How do you get hold of a surface where leucine-rich helices sit beside histidines and exposed backbone? The nonpolar parts need covering, while any polar group that loses its water needs a new partner. That is the problem posed by this site on a bacterial ArsR family transcriptional regulator.

Here is the target: MSPRKFFHPDVSELTLHRILFALSDPTRLAVVLDLLKDGERASGDLLAESVPRSTMTHHLKILREAGVTRTRPEGMRCLISLRREDVDARFPGLLDAIMAHGGAEASAP

Here is the starting nanobody, which has no reliably predicted binding position: EVQLVESGGGLVQPGGSLRLSCAASGFTSSILVMGWFRQAPGQEREFVALIFLAFGVGDYSDSARGRFTISRDNAKNTVYLQMNSLKPEDTGVYFCAAIAFRRGPIPHLKRYWGQGTQVTVSS

Predicted starting complex, target first:
Amino acid sequence: MSPRKFFHPDVSELTLHRILFALSDPTRLAVVLDLLKDGERASGDLLAESVPRSTMTHHLKILREAGVTRTRPEGMRCLISLRREDVDARFPGLLDAIMAHGGAEASAP
Amino acid sequence: EVQLVESGGGLVQPGGSLRLSCAASGFTSSILVMGWFRQAPGQEREFVALIFLAFGVGDYSDSARGRFTISRDNAKNTVYLQMNSLKPEDTGVYFCAAIAFRRGPIPHLKRYWGQGTQVTVSS
Repeated sequence: MSPRKFFHPDVSELTLHRILFALSDPTRLAVVLDLLKDGERASGDLLAESVPRSTMTHHLKILREAGVTRTRPEGMRCLISLRREDVDARFPGLLDAIMAHGGAEASAP
Repeated sequence: EVQLVESGGGLVQPGGSLRLSCAASGFTSSILVMGWFRQAPGQEREFVALIFLAFGVGDYSDSARGRFTISRDNAKNTVYLQMNSLKPEDTGVYFCAAIAFRRGPIPHLKRYWGQGTQVTVSS
């Protein structure tokens, strides 16, 4: 069976509108902050204690189709990472602003 | 309190121009983007333009691209929409939008809306 490919928009197709609406959900923002801090993660490990798998699959689809994340199949697992270089190329400073602001809020008591 | 105040709407003939302004006030955290959506009667609110305030990178709907220009004045937390070559189908209420971080135990992005300004393009 051939490796399954997931839809990912080209870098030239990234739009600020779609990326920001993809990030306007607290769960999706938490996923992005996790990936900013910890890098590539298996999809089953992202927020597994807090979010059901079917709900996470839906959120990951939204992030992927907006061009925020990449899904890489690896055997029976899917690995999720940020398309940081692509988003940074189109929208310099966007992910840095999210990490700085989100990290400060997450670390604060 | 958070406010988005639009101005610059009005009645204009086809082919004419208008410049909308939106001033943001009362935000306690950085505003990431500002921009414009519009709503014609009986229609859903549709995207027109957004600008990333830190670097001035704008994004436009297909209908706006080439005719409308979004710009910013970060010192005033104000964005402008220069609308040229206006057509009757541009008629509607134009809402300012902002996306900013909400402070709290669970950080997230929140959308804020202005009250809207009417743009009417007719003979």

Residues are numbered sequentially along each chain, not by an antibody scheme. Every structure is computed, and every effect comes from comparing predicted interfaces, not from measurement.

We begin with Gly104Arg, in the nanobody's CDR3, which is predicted to boost binding greatly. The nanobody now settles into a defined position, yet the arginine makes no consistent contact with the target, so the contacts do not explain the gain. This candidate becomes the running best.

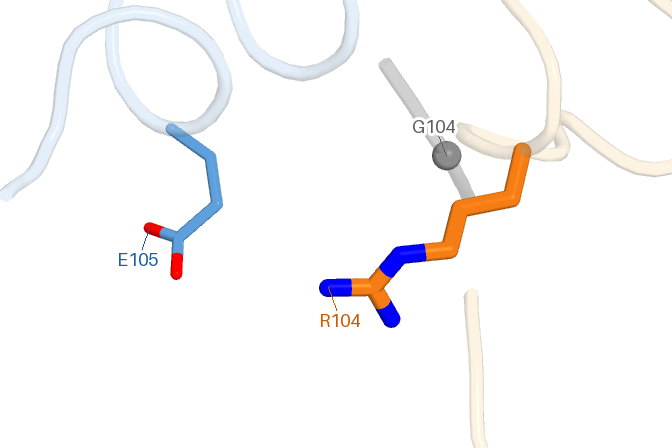
Gly104Arg is shown with target Glu105, with the old residue in gray, the new one in orange and the target in blue. Throughout, dashed lines are the polar contacts of just the one model drawn; a bond that most other predictions lack is treated as absent in the text.

Asp59Gly, in CDR2, has a strongly negative predicted effect. The aspartate rests against target Thr15 and Leu16 and hydrogen-bonds to the backbone of Leu16 and His17. A helix begins there, and its free amide groups probably suit a carboxylate. Glycine offers no substitute, and the complex becomes uncertain, so Asp59 stays.

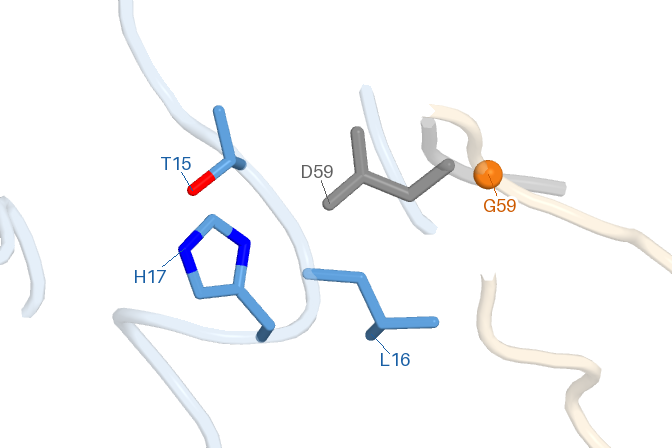
Asp59Gly is shown with target Thr15, Leu16 and His17.

With Phe52Tyr, also in CDR2, predicted affinity falls sharply. Phenylalanine lies against target Gly93 and Leu94. Tyrosine keeps those contacts and adds hydrogen bonds to the backbone from Pro92 to Leu94, so the contacts alone do not explain the loss. Perhaps burying the hydroxyl costs more than its bonds repay. We keep phenylalanine.

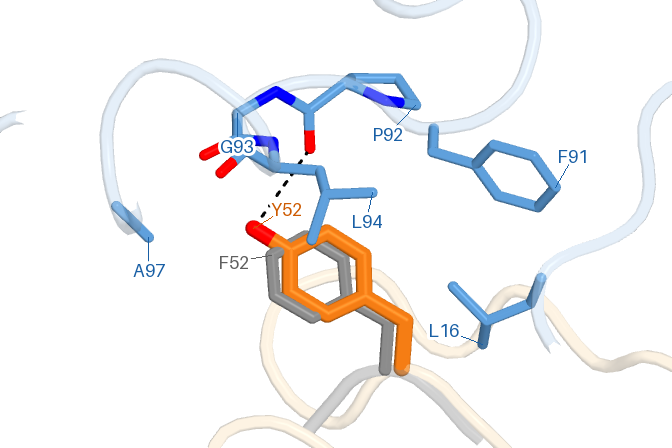
Phe52Tyr appears with target residues including Pro92, Gly93 and Leu94.

Val33Ile, in CDR1, is predicted to diminish binding severely. Valine sits against target Leu16 and Leu20, one nonpolar side chain meeting two others. With just one more carbon, the nanobody can no longer be placed reliably, which suggests a tight fit. Valine remains.

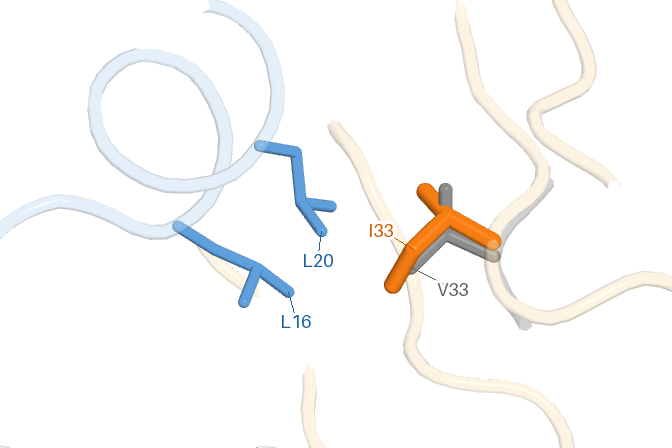
Val33Ile is drawn with target Leu16 and Leu20.

For Val33Met, the predicted effect is also strongly negative. Methionine is unbranched and flexible, but valine's contact with the two target leucines again gives way to an uncertain complex. Flexibility apparently cannot make up for extra length, and we set this candidate aside.

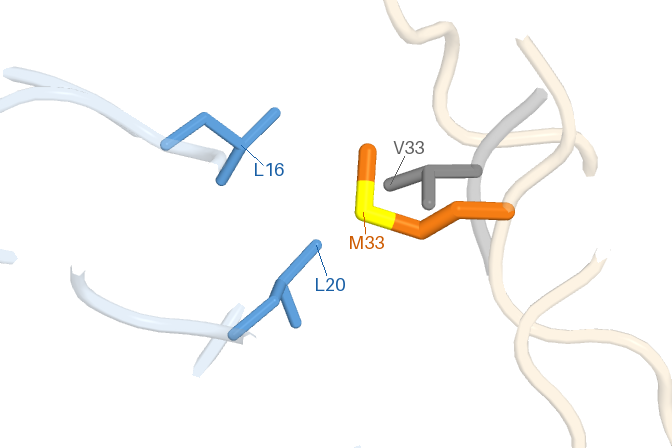
Val33Met is drawn with target Leu16 and Leu20.

With Val33Leu, predicted affinity falls steeply, and no dependable arrangement emerges. All three replacements are hydrophobic and larger than valine, so the likely limit beside target Leu16 and Leu20 is space. The running best keeps Val33.

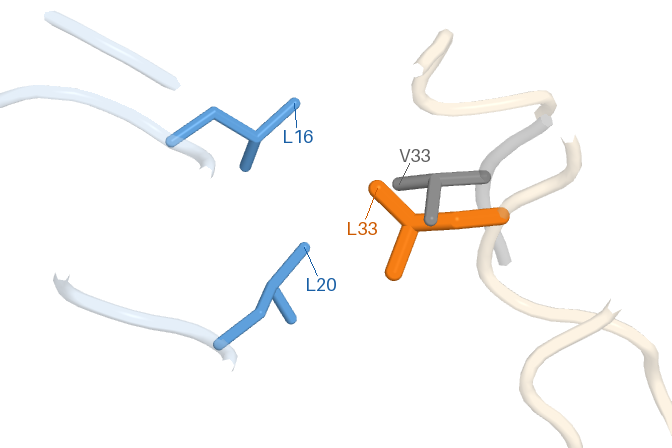
Val33Leu is drawn with target Leu16 and Leu20.

Next door in CDR1, Leu32Trp is predicted to diminish binding greatly. Leucine only grazes target Ala97 and His101, and with tryptophan the nanobody loses its defined position. A light contact, it seems, need not mean there is room for a large ring. Leucine stays.

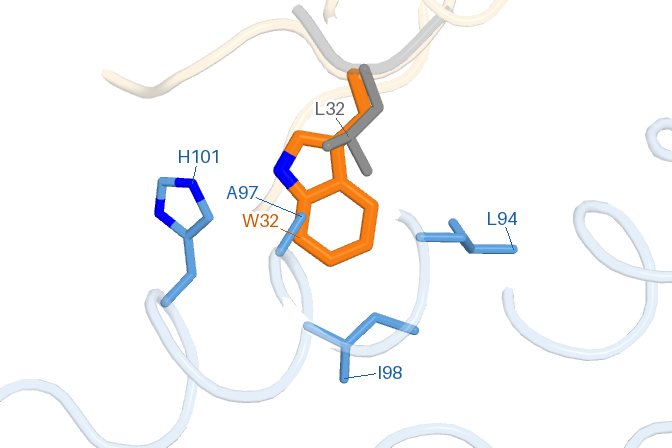
Leu32Trp appears with target Leu94, Ala97, Ile98 and His101.

Back in CDR2, Asp59His has a large negative predicted effect. Aspartate's bonds to the backbone of target Leu16 and His17 give way to an unresolved interface. Since neither glycine nor a polar ring can stand in, the compact carboxylate is probably what matters, and we retain it.

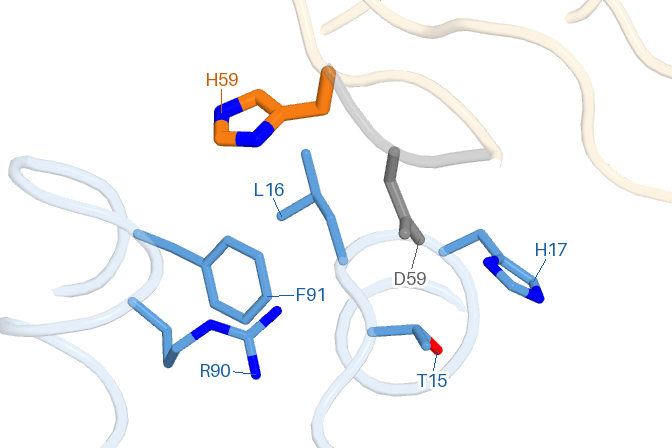
Asp59His is shown with target Thr15, Leu16, His17, Arg90 and Phe91.

With Ser30Tyr, in CDR1, predicted affinity rises sharply. Serine hardly reaches target His101, whereas the tyrosine ring lies against both Ala97 and His101. Elsewhere, binder Leu32 now meets target Leu94, binder Phe101 meets target Ile98, and binder Pro107 meets target Gly103. The gain may therefore reflect better seating of both CDR1 and CDR3. Tyr30 joins Arg104 in the running best.

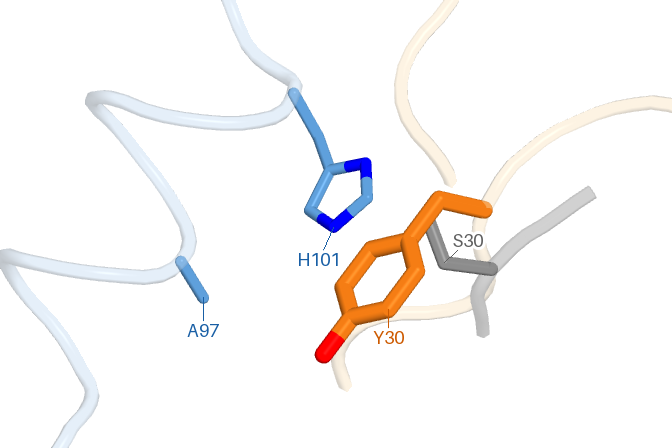
Ser30Tyr is shown with target Ala97 and His101.

Phe52Ile, in CDR2, is predicted to boost binding. The ring lies along target Gly93, Leu94 and Ala97, while isoleucine engages Leu16 and Phe91 instead. A smaller, branched side chain may fit better between those hydrophobic residues. Binder Val57 picks up target Pro92, and binder Asp59 gains target Phe91 while giving up Thr15 and its bond to His17. We carry Ile52 forward.

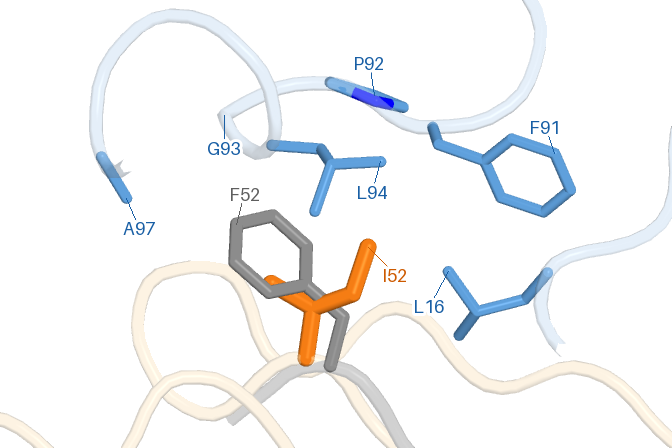
Phe52Ile appears with target residues including Leu16, Phe91, Gly93 and Leu94.

For Leu109Phe, in CDR3, the predicted effect is negative. Leucine touches target Leu23, and phenylalanine reaches Leu29 and Ile98 as well. Binder Phe101 also gains target Leu29, but binder Pro107 loses target Gly103 and Ala104. The larger ring may win its contacts by displacing the neighbouring part of the loop. We keep leucine.

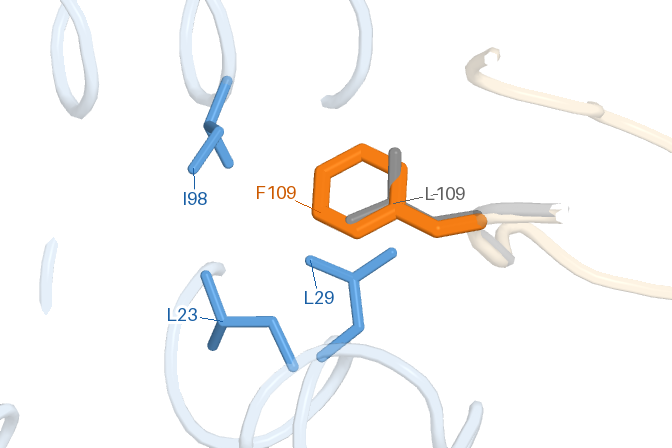
Leu109Phe is drawn with target Leu23, Leu29 and Ile98.

Ile52Met, in CDR2, leaves predicted affinity about the same. Methionine keeps target Leu16 and Phe91 and adds Gly93 and Leu94. Binder Asp59 recovers its bond to target His17 but loses Phe91, binder Leu50 loses target Leu16, and binder Arg103 gains target Glu105. These exchanges seem to cancel, so either aliphatic side chain serves. Isoleucine stays.

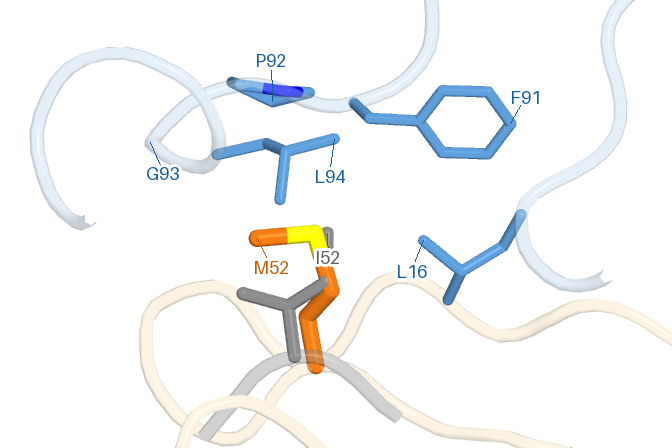
Ile52Met is shown with target Leu16 and Phe91 through Leu94.

Further along CDR2, Phe55Ser has a positive predicted effect. Phenylalanine leans on Pro92 and Gly93 in a target loop. Serine still touches Pro92 and also hydrogen-bonds to its backbone. A small hydroxyl plausibly suits this loop's carbonyl better than a bulky ring does. Ser55 enters the running best.

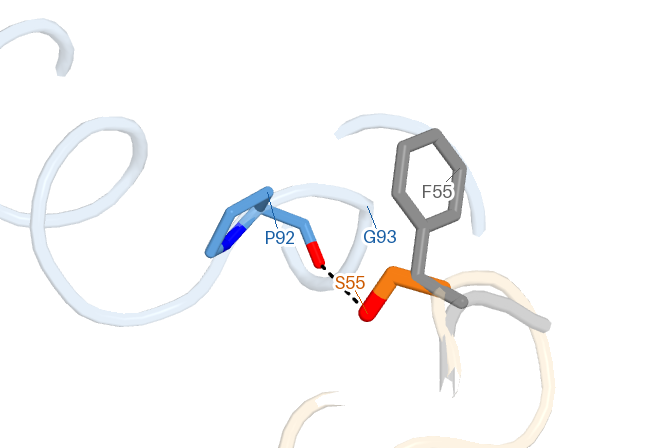
Phe55Ser appears with target Pro92 and Gly93.

For Tyr30His, in CDR1, the predicted effect is roughly neutral. Either ring rests on target His101, and histidine also reaches the target's terminal Pro109. Binder Leu32 and Phe101 trade some partners, and binder Pro107 loses target Gly103, apparently with no net advantage. Tyrosine remains.

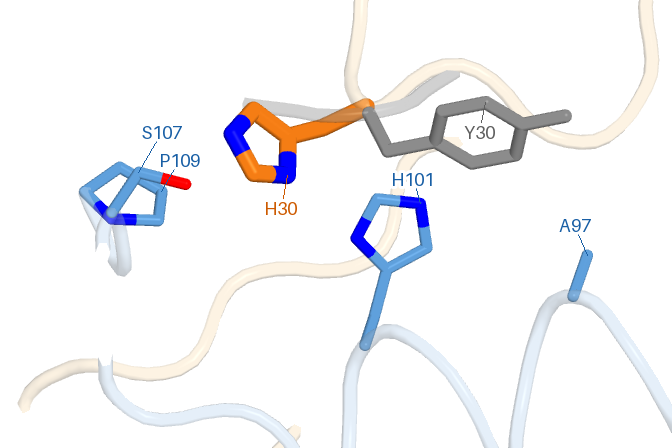
Tyr30His is drawn with target Ala97, His101, Ser107 and Pro109.

With Leu32Asp, also in CDR1, predicted affinity holds about steady. Leucine's nonpolar contacts with target Leu94 and Ile98 give way to contact with Ala97 and a hydrogen bond to His101. Binder Phe101 shifts from target Gly102 onto Leu23, Leu29 and Leu94, while binder Tyr30 and Pro107 lose contacts. The new bond and the repacking may offset those losses. We keep Leu32.

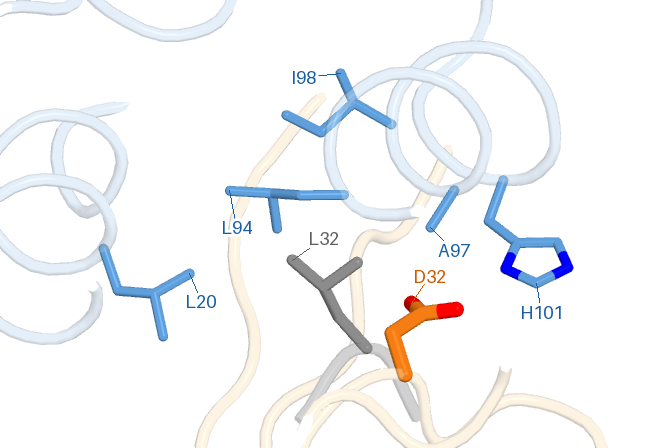
Leu32Asp is shown with target Leu20, Leu94, Ala97, Ile98 and His101.

Tyr30Ser restores the starting residue, and predicted binding is essentially unchanged. Serine merely brushes target His101, and the three neighbouring contacts that arrived with tyrosine disappear. However, binder Leu32 gains target Ala97, binder Phe101 gains target Leu29, and binder Arg103 bonds to the backbone of target His101. Tyrosine's earlier advantage thus seems to depend on context, perhaps fading once Ile52 and Ser55 are present. The running best retains Tyr30.

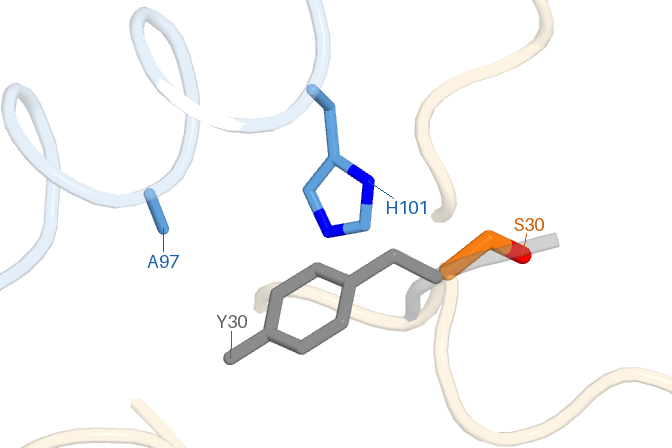
Tyr30Ser appears with target Ala97 and His101.

Pro107Lys, in CDR3, makes no appreciable difference to predicted affinity. Proline sits against target Gly103, whereas lysine only skims Pro26, Leu29, Gly102 and Gly103. Binder Leu32 gains target Ala97. The proline contact appears dispensable, but lysine brings no advantage and is not adopted.

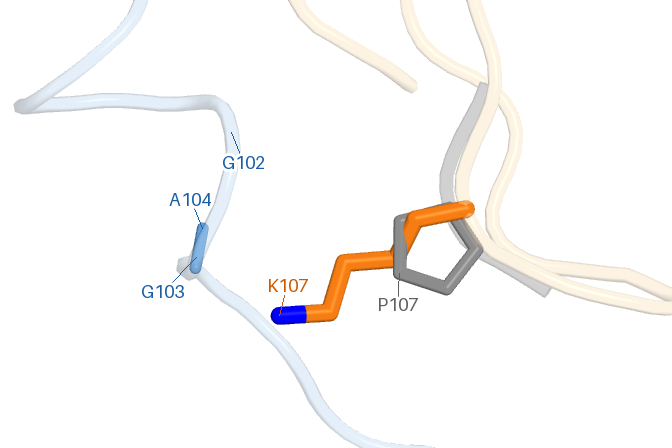
Pro107Lys is drawn with target Gly102, Gly103 and Ala104.

The best candidate overall combines Ser30Tyr, Phe52Ile, Phe55Ser and Gly104Arg. Its interface is modelled with confidence, and its predicted binding is far better than that of the start.

Here is its sequence: EVQLVESGGGLVQPGGSLRLSCAASGFTSYILVMGWFRQAPGQEREFVALIILASGVGDYSDSARGRFTISRDNAKNTVYLQMNSLKPEDTGVYFCAAIAFRRRPIPHLKRYWGQGTQVTVSS

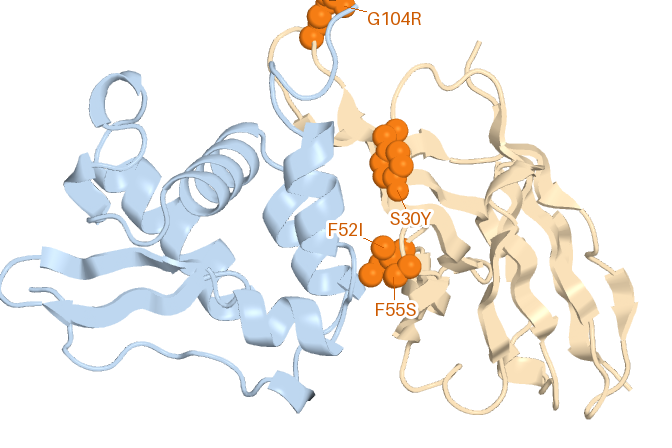
The whole complex shows the target in pale blue and the nanobody in pale orange, with side chains that differ from the start as orange spheres.

So what does this target want? The predictions favor a closely fitted hydrophobic centre: binder Val33 and Ile99 on target Leu20, binder Leu109 on target Leu23, and isoleucine or methionine at binder position 52 against target Leu16, Phe91 and Leu94. Binder Phe101 covers the target helix around Ala97 and Ile98, while binder Leu50 and the framework's Phe37 and Phe47 meet target His17.

Where the target offers backbone, the predictions favor polar partners: binder Asp59 for target Leu16, and binder Ser55 for target Pro92. Binder Arg103 likewise bonds to the backbone of target Gly103 and Ala104. They also prefer arginine to glycine at binder position 104, for reasons the contacts leave open. In the best design, positions 30, 32 and 107 tolerate some variety.

They disfavor replacing the binder's Asp59, enlarging its Val33, or giving it tryptophan at 32, tyrosine at 52 or phenylalanine at 109. In these models, a side chain that fits counts for more than one that simply touches more of the target.